Designing an antibody against a bacterial VRR-NUC domain protein

Our starting design is an antibody Fv that sits across the loops of a bacterial VRR-NUC domain protein and reaches onto the neighbouring helices. Every structure here is predicted, and every verdict on binding is computed from those structures rather than measured.

The target sequence: MITKPAPLESSIVKAILKYLNSLPECYAVKTYGDAKRAGTPDIDGCLKGRSLKLEVKRPEPYGTPLTKLQAETLERWRKAGAITGVVRSVQDVKELLQKEGVIEK

The starting antibody: VH: EVQLVESGGSVVQPGRALRLSCAASGITLSSRYSYWVRQAPGKGLEWLGYIYGEGGYTYYADSVKGRFTISRDNSKNTLYLQMNSLRIEDTAVYYCAKDNPYSFLSGYNMDVWGQGTTVTVSS VL: QSVLTQPRSVSGSPGQSVTISCTGTSSDDDYYFAVSWYQQHPGKAPKFMIYDDSNRASGVPDRFSGSKSGNTASLIISGLQAEDEADYYCSSADEDNRVVFGGGTQLTVL

The predicted pose of the binder on its target:
């Protein structure tokens, strides 16, 4: 049985940035994935005054597991008040923002 | 209120096929992870696989890969499990479940479960 | 984490605390695998209790708590009550991104 192929991570990041930057009061960029800053989330932004930190993964089975450093980094940002999440699509981002109350359903 | 209702469980002979359904209400399945999990009599829980998102990406446990297919009809908001080449060891209660939207790591936990539908494979 | 090991059974008296452990075997210590916990009474569907190691699901009493240290997760039930008698399953993902359940722990309240 053939598993449906998923888009590349870079394609997912581009789609998410296009969506985020289309929103009022939102600015988001791709972060640099330097090994010296391992754990840095893939997307950094601000939406209605709140920091936005997103890790992007391909849908399973194509996505790699989250590293401990990525998880710790996102948790530190979440505790500081940022909107954080691990997302695999624009729809995941929409669901996250709806959950946070910063966009309507 | 989110509700999941499984149906289609029956008694079948080995080698036969069976399709289970899971009707959802209070949630749109295409935006989330949806799962099948089974439990053989007197045994623990066994994850079978999931379907994710509008793209319908599926992933399966090794025990059922190639024999079971997970699909979804978005117009009916219904999840399916097609089970082919059934074996006696597939005898179980089959549950559908959905992901927890509040989880940091979606795709790995199941916050709402149906009540289950029973499949018995015997000769 | 291809295997999650739970004790087969635990017991406790009303009002006491019990701990149910869940230990994963991992060939790679670099990855984070969140643990969730489910309660199952006989003849019923599993009930979602704990997610992301320590977060209580909606409607779960605060006498249920979760923690994780190294490769061992713990479900802690304080103020034990008769209705807590049930089977408890931990769950996580493996290195191939498949969901894995522990074998289950039967809690008896004496």
């Amino acid at each position: 049985m053939i598993t449906k192929p998923a888009p590349l991570e870079s394609s997912i990041v581009k789609a998410i940035l296009k969506y985020l930057n289309s929103l009022p009061e939102c600015y988001a960029v791709k972060t640099y994935g330097d090994a010296k800053r391992a754990g840095t989330p893939d997307i950094d932004g601000c939406l209605k005054g709140r920091s936005l930190k997103l890790e992007v993964k391909r849908p399973e089975p194509y996505g790699t597991p989250l590293t401990k450093l990525q998880a710790e980094t996102l948790e530190r940002w979440r505790k500081a008040g940022a909107i954080t999440g691990v997302v695999r699509s624009v729809q995941d981002v929409k669901e996250l923002l709806q959950k946070e109350g910063v966009i309507e359903k | 209120e989110v509700q999941l209702v499984e149906s289609g469980g029956s008694v079948v002979q080995p080698g036969r096929a069976l399709r289970l359904s899971c009707a959802a209400s209070g949630i749109t399945l295409s935006s989330r992870y949806s799962y099948w999990v089974r439990q053989a009599p007197g045994k623990g829980l066994e994850w079978l696989g999931y379907i994710y998102g509008e793209g319908g990406y599926t992933y399966y446990a090794d025990s059922v890969k190639g024999r079971f297919t997970i699909s979804r009809d978005n117009s009916k908001n219904t999840l399916y499990l097609q089970m082919n080449s059934l074996r006696i060891e597939d005898t179980a209660v089959y549950y559908c479940a959905k992901d927890n939207p509040y989880s940091f790591l979606s795709g790995y936990n199941m916050d709402v479960w149906g009540q289950g539908t029973t499949v018995t494979v015997s000769s | 984490q291809s295997v999650l090991t739970q004790p087969r059974s635990v017991s406790g008296s009303p009002g006491q605390s019990v701990t149910i452990s869940c230990t994963g075997t991992s060939s790679d210590d670099d990855y984070y695998f969140a643990v969730s916990w489910y309660q199952q009474h006989p003849g019923k569907a599993p009930k979602f209790m704990i997610y992301d190691d320590s977060n209580r699901a909606s409607g779960v009493p605060d006498r249920f708590s979760g923690s994780k240290s190294g490769n061992t997760a713990s479900l802690i039930i304080s103020g034990l009550q008769a209705e807590d008698e049930a089977d408890y399953y931990c769950s996580s993902a493996d290195e191939d991104n498949r969901v894995v359940f522990g074998g289950g722990t039967q809690l008896t309240v004496l």

Numbering is sequential along each chain. Antibody residues always carry VH or VL, and all others belong to the target.

At the centre, target Glu60 takes hydrogen bonds from VH Tyr33, VH Tyr50 and VH Tyr108. The first VL loop follows the target from Pro65 to Lys68, partly through backbone pairing, while VH Phe104 and VH Leu105 cover a hydrophobic patch around Leu66. This design is our first template, the best so far, on which each variant is built.

Suppose we introduce VH Tyr52→Ser + VL Tyr31→Asn. The first tyrosine rests against Pro59 and Arg88 and hydrogen-bonds to Ser89 and Asp92, while the second lies on Pro65 and Thr67. What happens to binding? It is predicted to weaken greatly. The antibody can no longer be placed reliably, perhaps because two small polar side chains cannot fill the space of two rings.

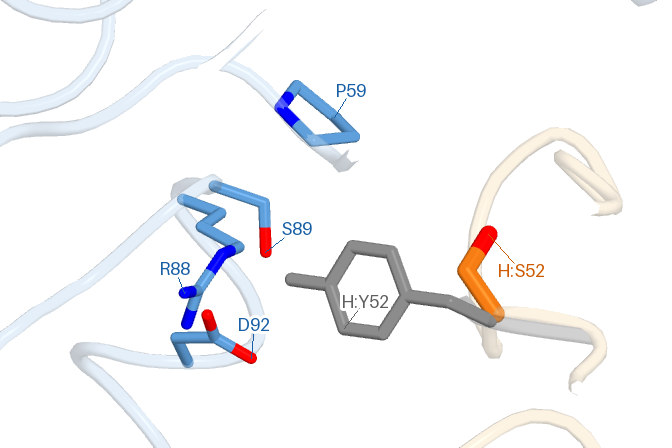
VH Tyr52→Ser overlaid on the starting pose near Pro59, Arg88, Ser89 and Asp92, with the old side chain gray, the new one orange and target residues blue. Here and below, any dashes link polar atoms that lie close in one sampled model; a bond that most other predictions lack is treated as absent in the text.

Is VH Pro101→Gly + VH Ser106→Ala + VL Ala93→Arg + VL Glu95→Lys a stronger binder than the template? The proline's backbone bonds to Lys99, the serine grazes Arg88, the alanine has no lasting contact, and the glutamate brushes Pro65. Yes, it is predicted to be far stronger, and it becomes the template. VL Arg93 forms a salt bridge with Glu60, despite the like charge of Arg88 nearby, and VH Ala106 settles against Val86. VH Gly101 has no firm contact, and VL Lys95 still only brushes Pro65. The charge pair and the snug methyl group are plausible causes, though neither is tested alone.

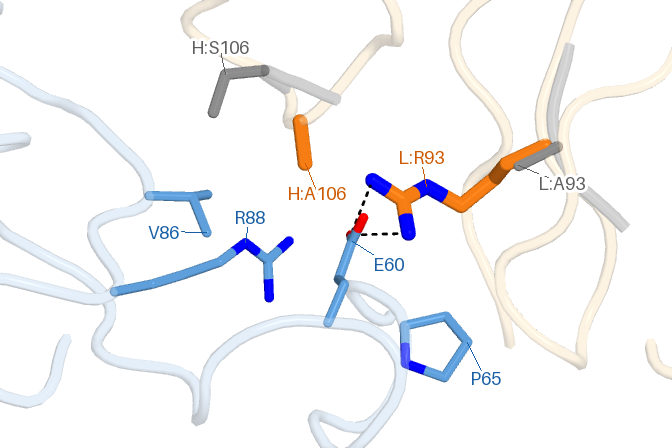
VH Ser106→Ala + VL Ala93→Arg near Glu60, Pro65, Val86 and Arg88, with the earlier antibody overlaid on the variant's pose.

How does VH Leu29→Phe + VH Gly55→Glu alter recognition of the target? The leucine has no lasting contact, and the glycine just reaches Lys4. Modelled recognition improves, and both mutations are carried forward. Neither new side chain engages the target steadily, so direct contacts do not explain the gain. The loops may shift, since VH Tyr52 now meets Glu60 and VH Leu105 meets Leu66.

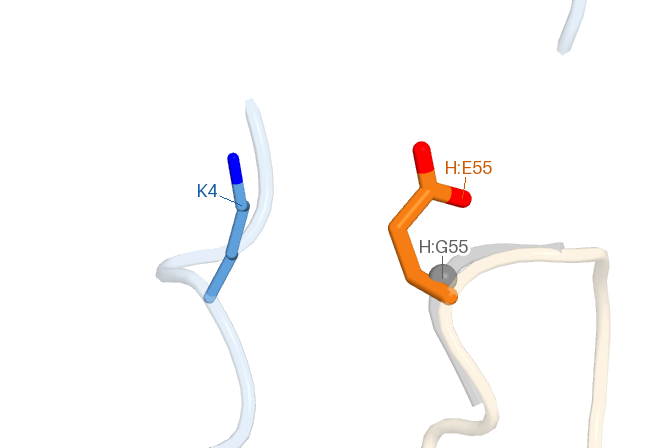
VH Gly55→Glu beside target Lys4.

Suppose we make VH Phe29→Leu + VL Arg93→Ala, where the phenylalanine has no target partner and the arginine pairs with Glu60. What becomes of binding? It is expected to fall steeply, so the template stays. Neither restored residue holds the target, and VH Tyr50 also loses its bond to Glu60. The missing salt bridge is the likeliest cause, although the phenylalanine may matter by supporting its own loop.

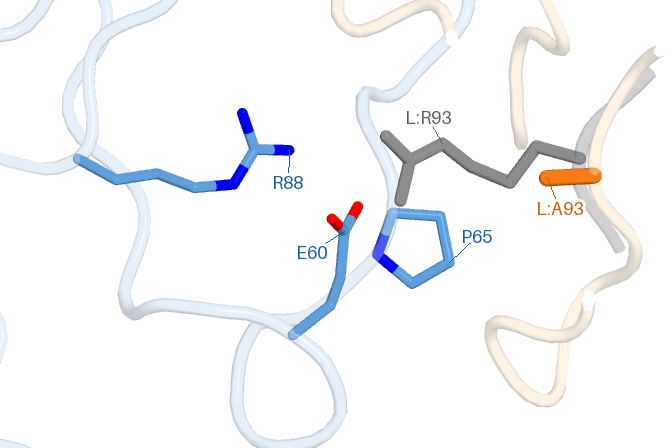
VL Arg93→Ala with target Glu60, Pro65 and Arg88.

Does VH Tyr33→Phe + VH Tyr59→Gly bind more strongly than the template? The first tyrosine leans on Glu60 and hydrogen-bonds to it, and the second rests on Pro61. No, predicted binding is about equivalent, and the template is unchanged. VH Phe33 lies against Glu60 and Arg88, while VH Gly59 loses touch with the target. Apparently that hydroxyl and that ring are both dispensable, unless a gain at one site hides a loss at the other.

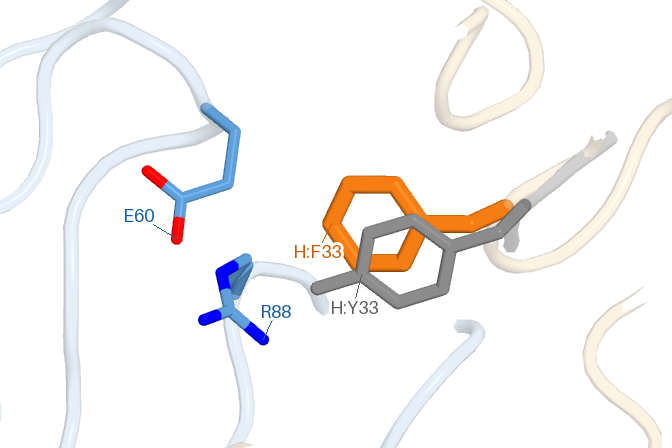
VH Tyr33→Phe with target Glu60 and Arg88.

How does recognition respond to VH Tyr33→Gly + VL Ser27→Glu? This removes the whole ring that meets Glu60 and replaces a serine with no target partner. Recognition is predicted to improve, and this variant becomes the template. Neither new residue makes a lasting contact, but VH Tyr50 gives up its bond to Glu60 and gains Pro61, and VH Arg32 moves its salt bridge from Asp92 to Glu95. Less bulk may let the antibody settle differently, though the added charge could also contribute.

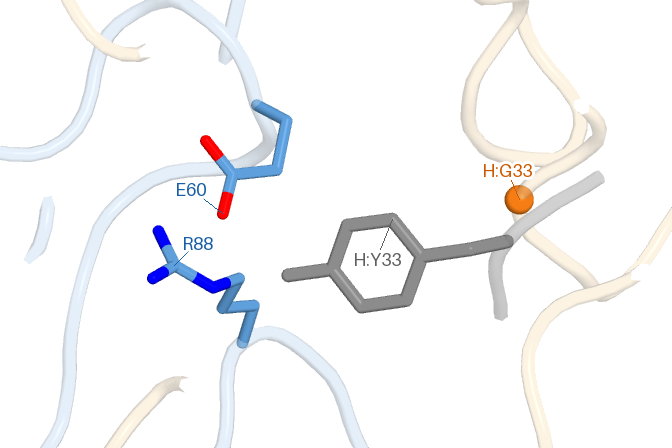
VH Tyr33→Gly with target Glu60 and Arg88.

Suppose we try VH Tyr57→Leu + VL Tyr31→Phe + VL Tyr32→Gln + VL Asn97→Ser. VH Tyr57 nestles among Thr3, Pro5, Ala6, Pro59 and Tyr62, bonding to the backbone of Lys4 and Pro5. The VL tyrosines line the stretch from Pro65 to Ala71, and the asparagine bonds to the backbone of Pro61 and Gly63. What happens to binding? It is predicted to weaken severely, and no trustworthy arrangement of the complex emerges. Several anchors probably fail together, so we cannot apportion blame.

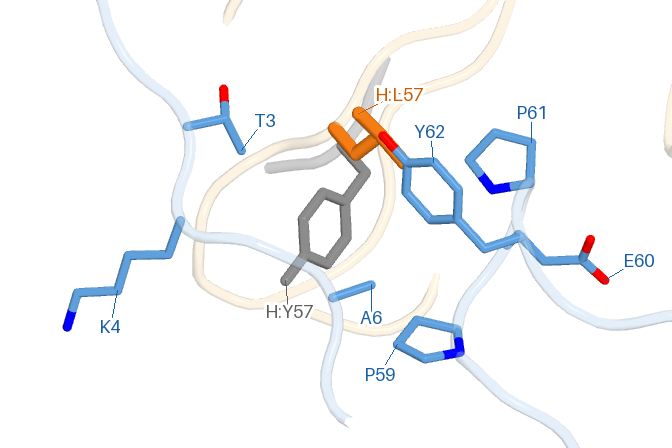
VH Tyr57→Leu overlaid on the template's pose near Thr3, Lys4, Ala6, Pro59 and Tyr62.

Is VH Arg32→Tyr + VH Tyr102→Pro stronger than the template? The arginine pairs with target Glu95, and the tyrosine lies along the same helix at Glu95, Leu96 and Lys99. No, it is modelled as weaker. VH Tyr32 still touches Glu95 but cannot balance its charge, and VH Pro102 meets Asp92, Glu95 and Leu96 without reaching Lys99. Either the lost salt bridge or proline's constraint on the loop could be responsible.

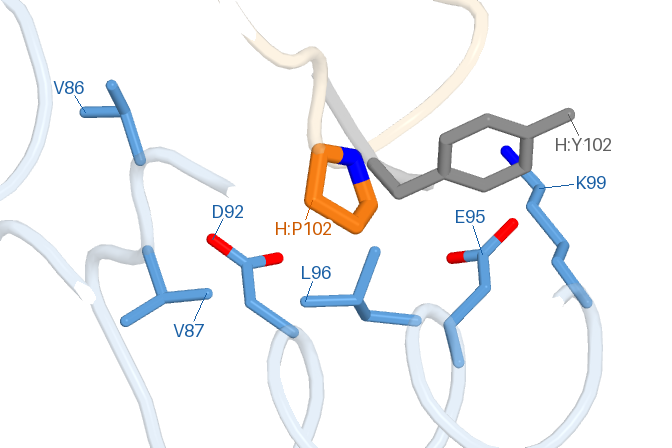
VH Tyr102→Pro with target Val86, Asp92, Glu95, Leu96 and Lys99.

How does VH Leu105→Phe + VH Tyr108→Gln change recognition? The leucine fits against Leu66, Ala71 and Glu75, and the tyrosine both touches and hydrogen-bonds to Glu60. Predicted recognition worsens sharply. VH Phe105 keeps Leu66 and Ala71, but VH Gln108 lets go of the target, and the backbone bond from VH Ser103 to Val86 disappears. Glutamine may fall short of Glu60, and the bulkier phenylalanine may displace the loop.

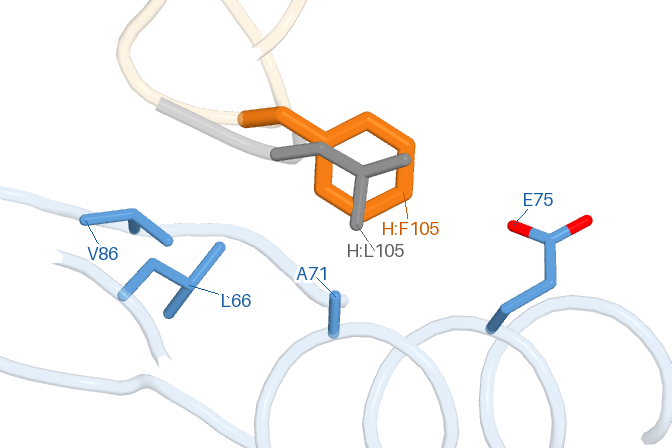
VH Leu105→Phe with target Leu66, Ala71, Glu75 and Val86.

Suppose we introduce VH Ser103→Arg + VL Tyr51→His. The serine pairs backbone to backbone with Val86, and the tyrosine, a framework residue, skims Lys99. What does binding do? It is expected to weaken. VH Arg103 keeps the backbone bond and even adds a salt bridge to Glu60, but it sits near Arg88, while VL His51 has no firm contact. With VL Arg93 already there, another positive charge may be one too many, though the framework change could also be at fault.

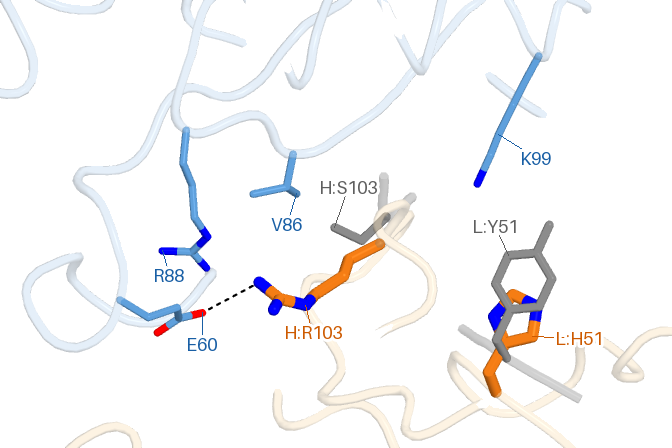
VH Ser103→Arg + VL Tyr51→His with target Glu60, Val86, Arg88 and Lys99.

Does VH Tyr52→Ile + VH Gly101→Tyr outdo the template? The tyrosine spans Pro59, Glu60 and Arg88 and bonds to Asp92, while the glycine lightly touches Asp92 and Glu95. No, computed binding is far weaker. VH Ile52 retains only Glu60, and VH Tyr101 finds no steady partner. Both variants lacking VH Tyr52 fare badly, which suggests that its broad ring and hydroxyl matter, although each carries a second mutation.

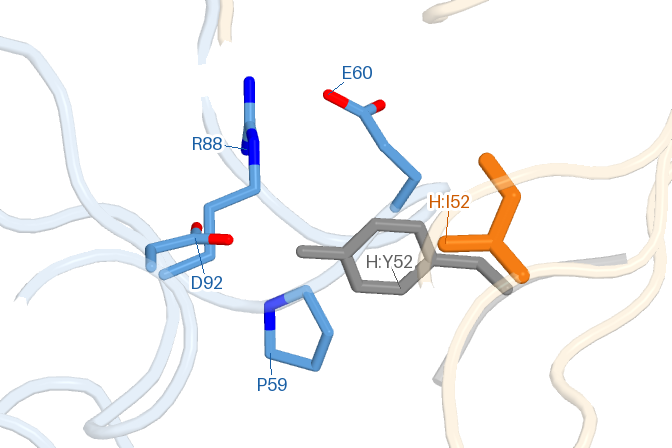
VH Tyr52→Ile with target Pro59, Glu60, Arg88 and Asp92.

What does VH Glu55→Gln + VL Tyr51→Val do to recognition? In this template the glutamate rests against Lys4, and the tyrosine only skims Lys99. Modelled recognition becomes much worse. VH Gln55 merely grazes Lys4 and Pro5, VL Val51 has no lasting contact, and VH Ser103 loses its bond to Val86. Attraction to Lys4 may be lost, or VL Tyr51 may brace the third VH loop, which would also fit the histidine result.

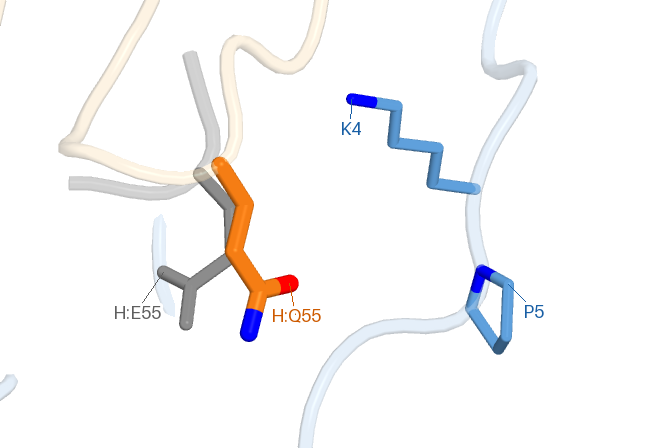
VH Glu55→Gln with target Lys4 and Pro5.

Suppose we make VH Tyr59→Phe + VL Phe33→Gly, where the tyrosine rests on Pro61 and the phenylalanine hardly reaches Pro65. What happens to binding? It is predicted to weaken. VH Phe59 keeps Pro61 and VL Gly33 has no steady contact, while the third VH loop loses contacts with Leu66 and Lys99. Since an earlier variant tolerates even glycine in place of VH Tyr59, suspicion falls on the loss of VL Phe33, perhaps an internal support.

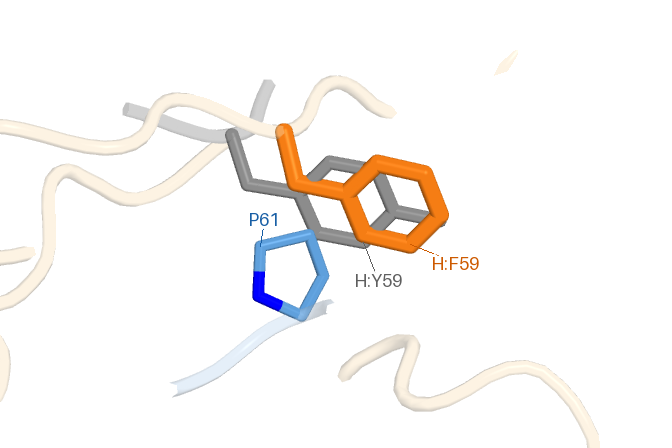
VH Tyr59→Phe beside target Pro61.

Is VL Glu27→Ser + VL Asn97→Gly a stronger binder? The glutamate has no target partner, whereas the asparagine touches Pro61 and bonds to the backbone there and at Gly63. No, the prediction is weaker binding. VL Gly97 only brushes Glu60. Losing the amide that holds this target loop is the simplest explanation, but an indirect role for the glutamate remains possible.

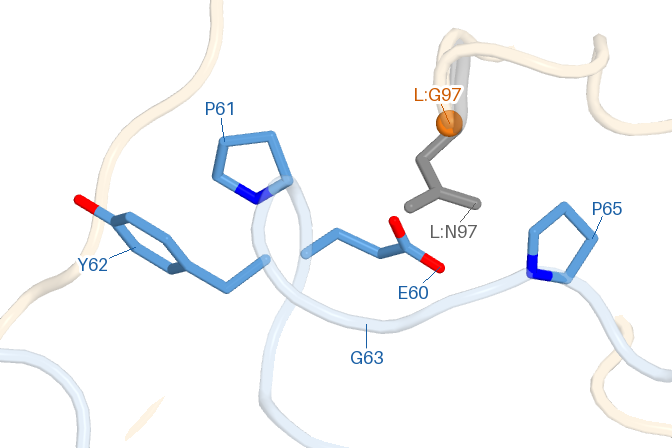
VL Asn97→Gly with target Glu60, Pro61, Tyr62, Gly63 and Pro65.

How does VH Tyr57→Lys + VL Tyr31→Arg affect recognition? The first ring lies between the target's N-terminal segment and Pro59, and the second covers Pro65 and Thr67. Predicted recognition deteriorates greatly, leaving no dependable placement to inspect. Flexible, charged side chains are probably poor substitutes for flat rings against prolines, and the lysine may also be repelled by Lys4.

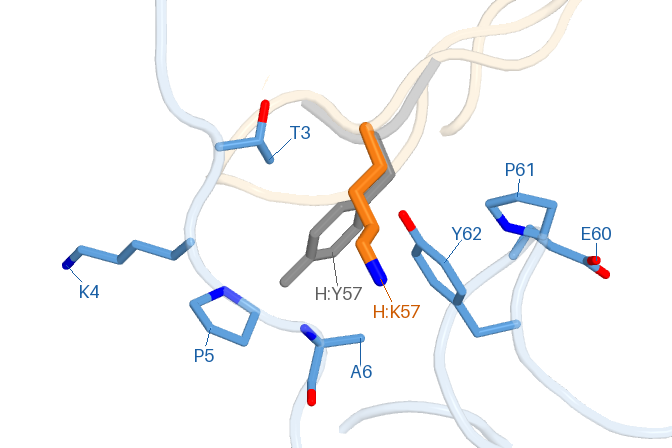
VH Tyr57→Lys overlaid on the template's pose near Thr3, Lys4, Pro5, Ala6 and Tyr62.

The best design overall is therefore the template carrying VH Leu29→Phe + VH Tyr33→Gly + VH Gly55→Glu + VH Pro101→Gly + VH Ser106→Ala + VL Ser27→Glu + VL Ala93→Arg + VL Glu95→Lys. Its interface is modelled with confidence, and it is predicted to bind far better than the starting antibody.

Its sequence: VH: EVQLVESGGSVVQPGRALRLSCAASGITFSSRGSYWVRQAPGKGLEWLGYIYGEEGYTYYADSVKGRFTISRDNSKNTLYLQMNSLRIEDTAVYYCAKDNGYSFLAGYNMDVWGQGTTVTVSS VL: QSVLTQPRSVSGSPGQSVTISCTGTSEDDDYYFAVSWYQQHPGKAPKFMIYDDSNRASGVPDRFSGSKSGNTASLIISGLQAEDEADYYCSSRDKDNRVVFGGGTQLTVL

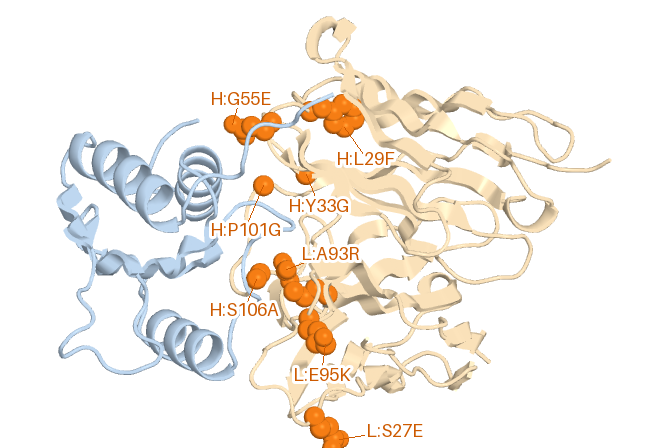
The whole final complex, with the target pale blue, the antibody pale orange and side chains that differ from the start as orange spheres.

So what does this target want? The predictions favour a positive partner for Glu60 at VL Arg93, a hydrogen-bonding ring at VH Tyr108, and a second salt bridge from VH Arg32 to target Glu95. They favour aromatic rings against the proline-rich loops at VH Tyr52, VH Tyr57 and VL Tyr31, and aliphatic side chains over Leu66 and Val86 at VH Leu105 and VH Ala106. The amide of VL Asn97 and the backbones of VH Ser103 and VL Tyr32 complete the interface by bonding to the target's backbone.

Because the mutations come in groups, these assignments remain inferences. The predictions accept glycine in place of VH Tyr33, but argue against shrinking or charging the anchoring tyrosines, crowding more positive charge beside Arg88, or stripping out rings such as VL Phe33 and VL Tyr51 merely because they make so little contact with the target.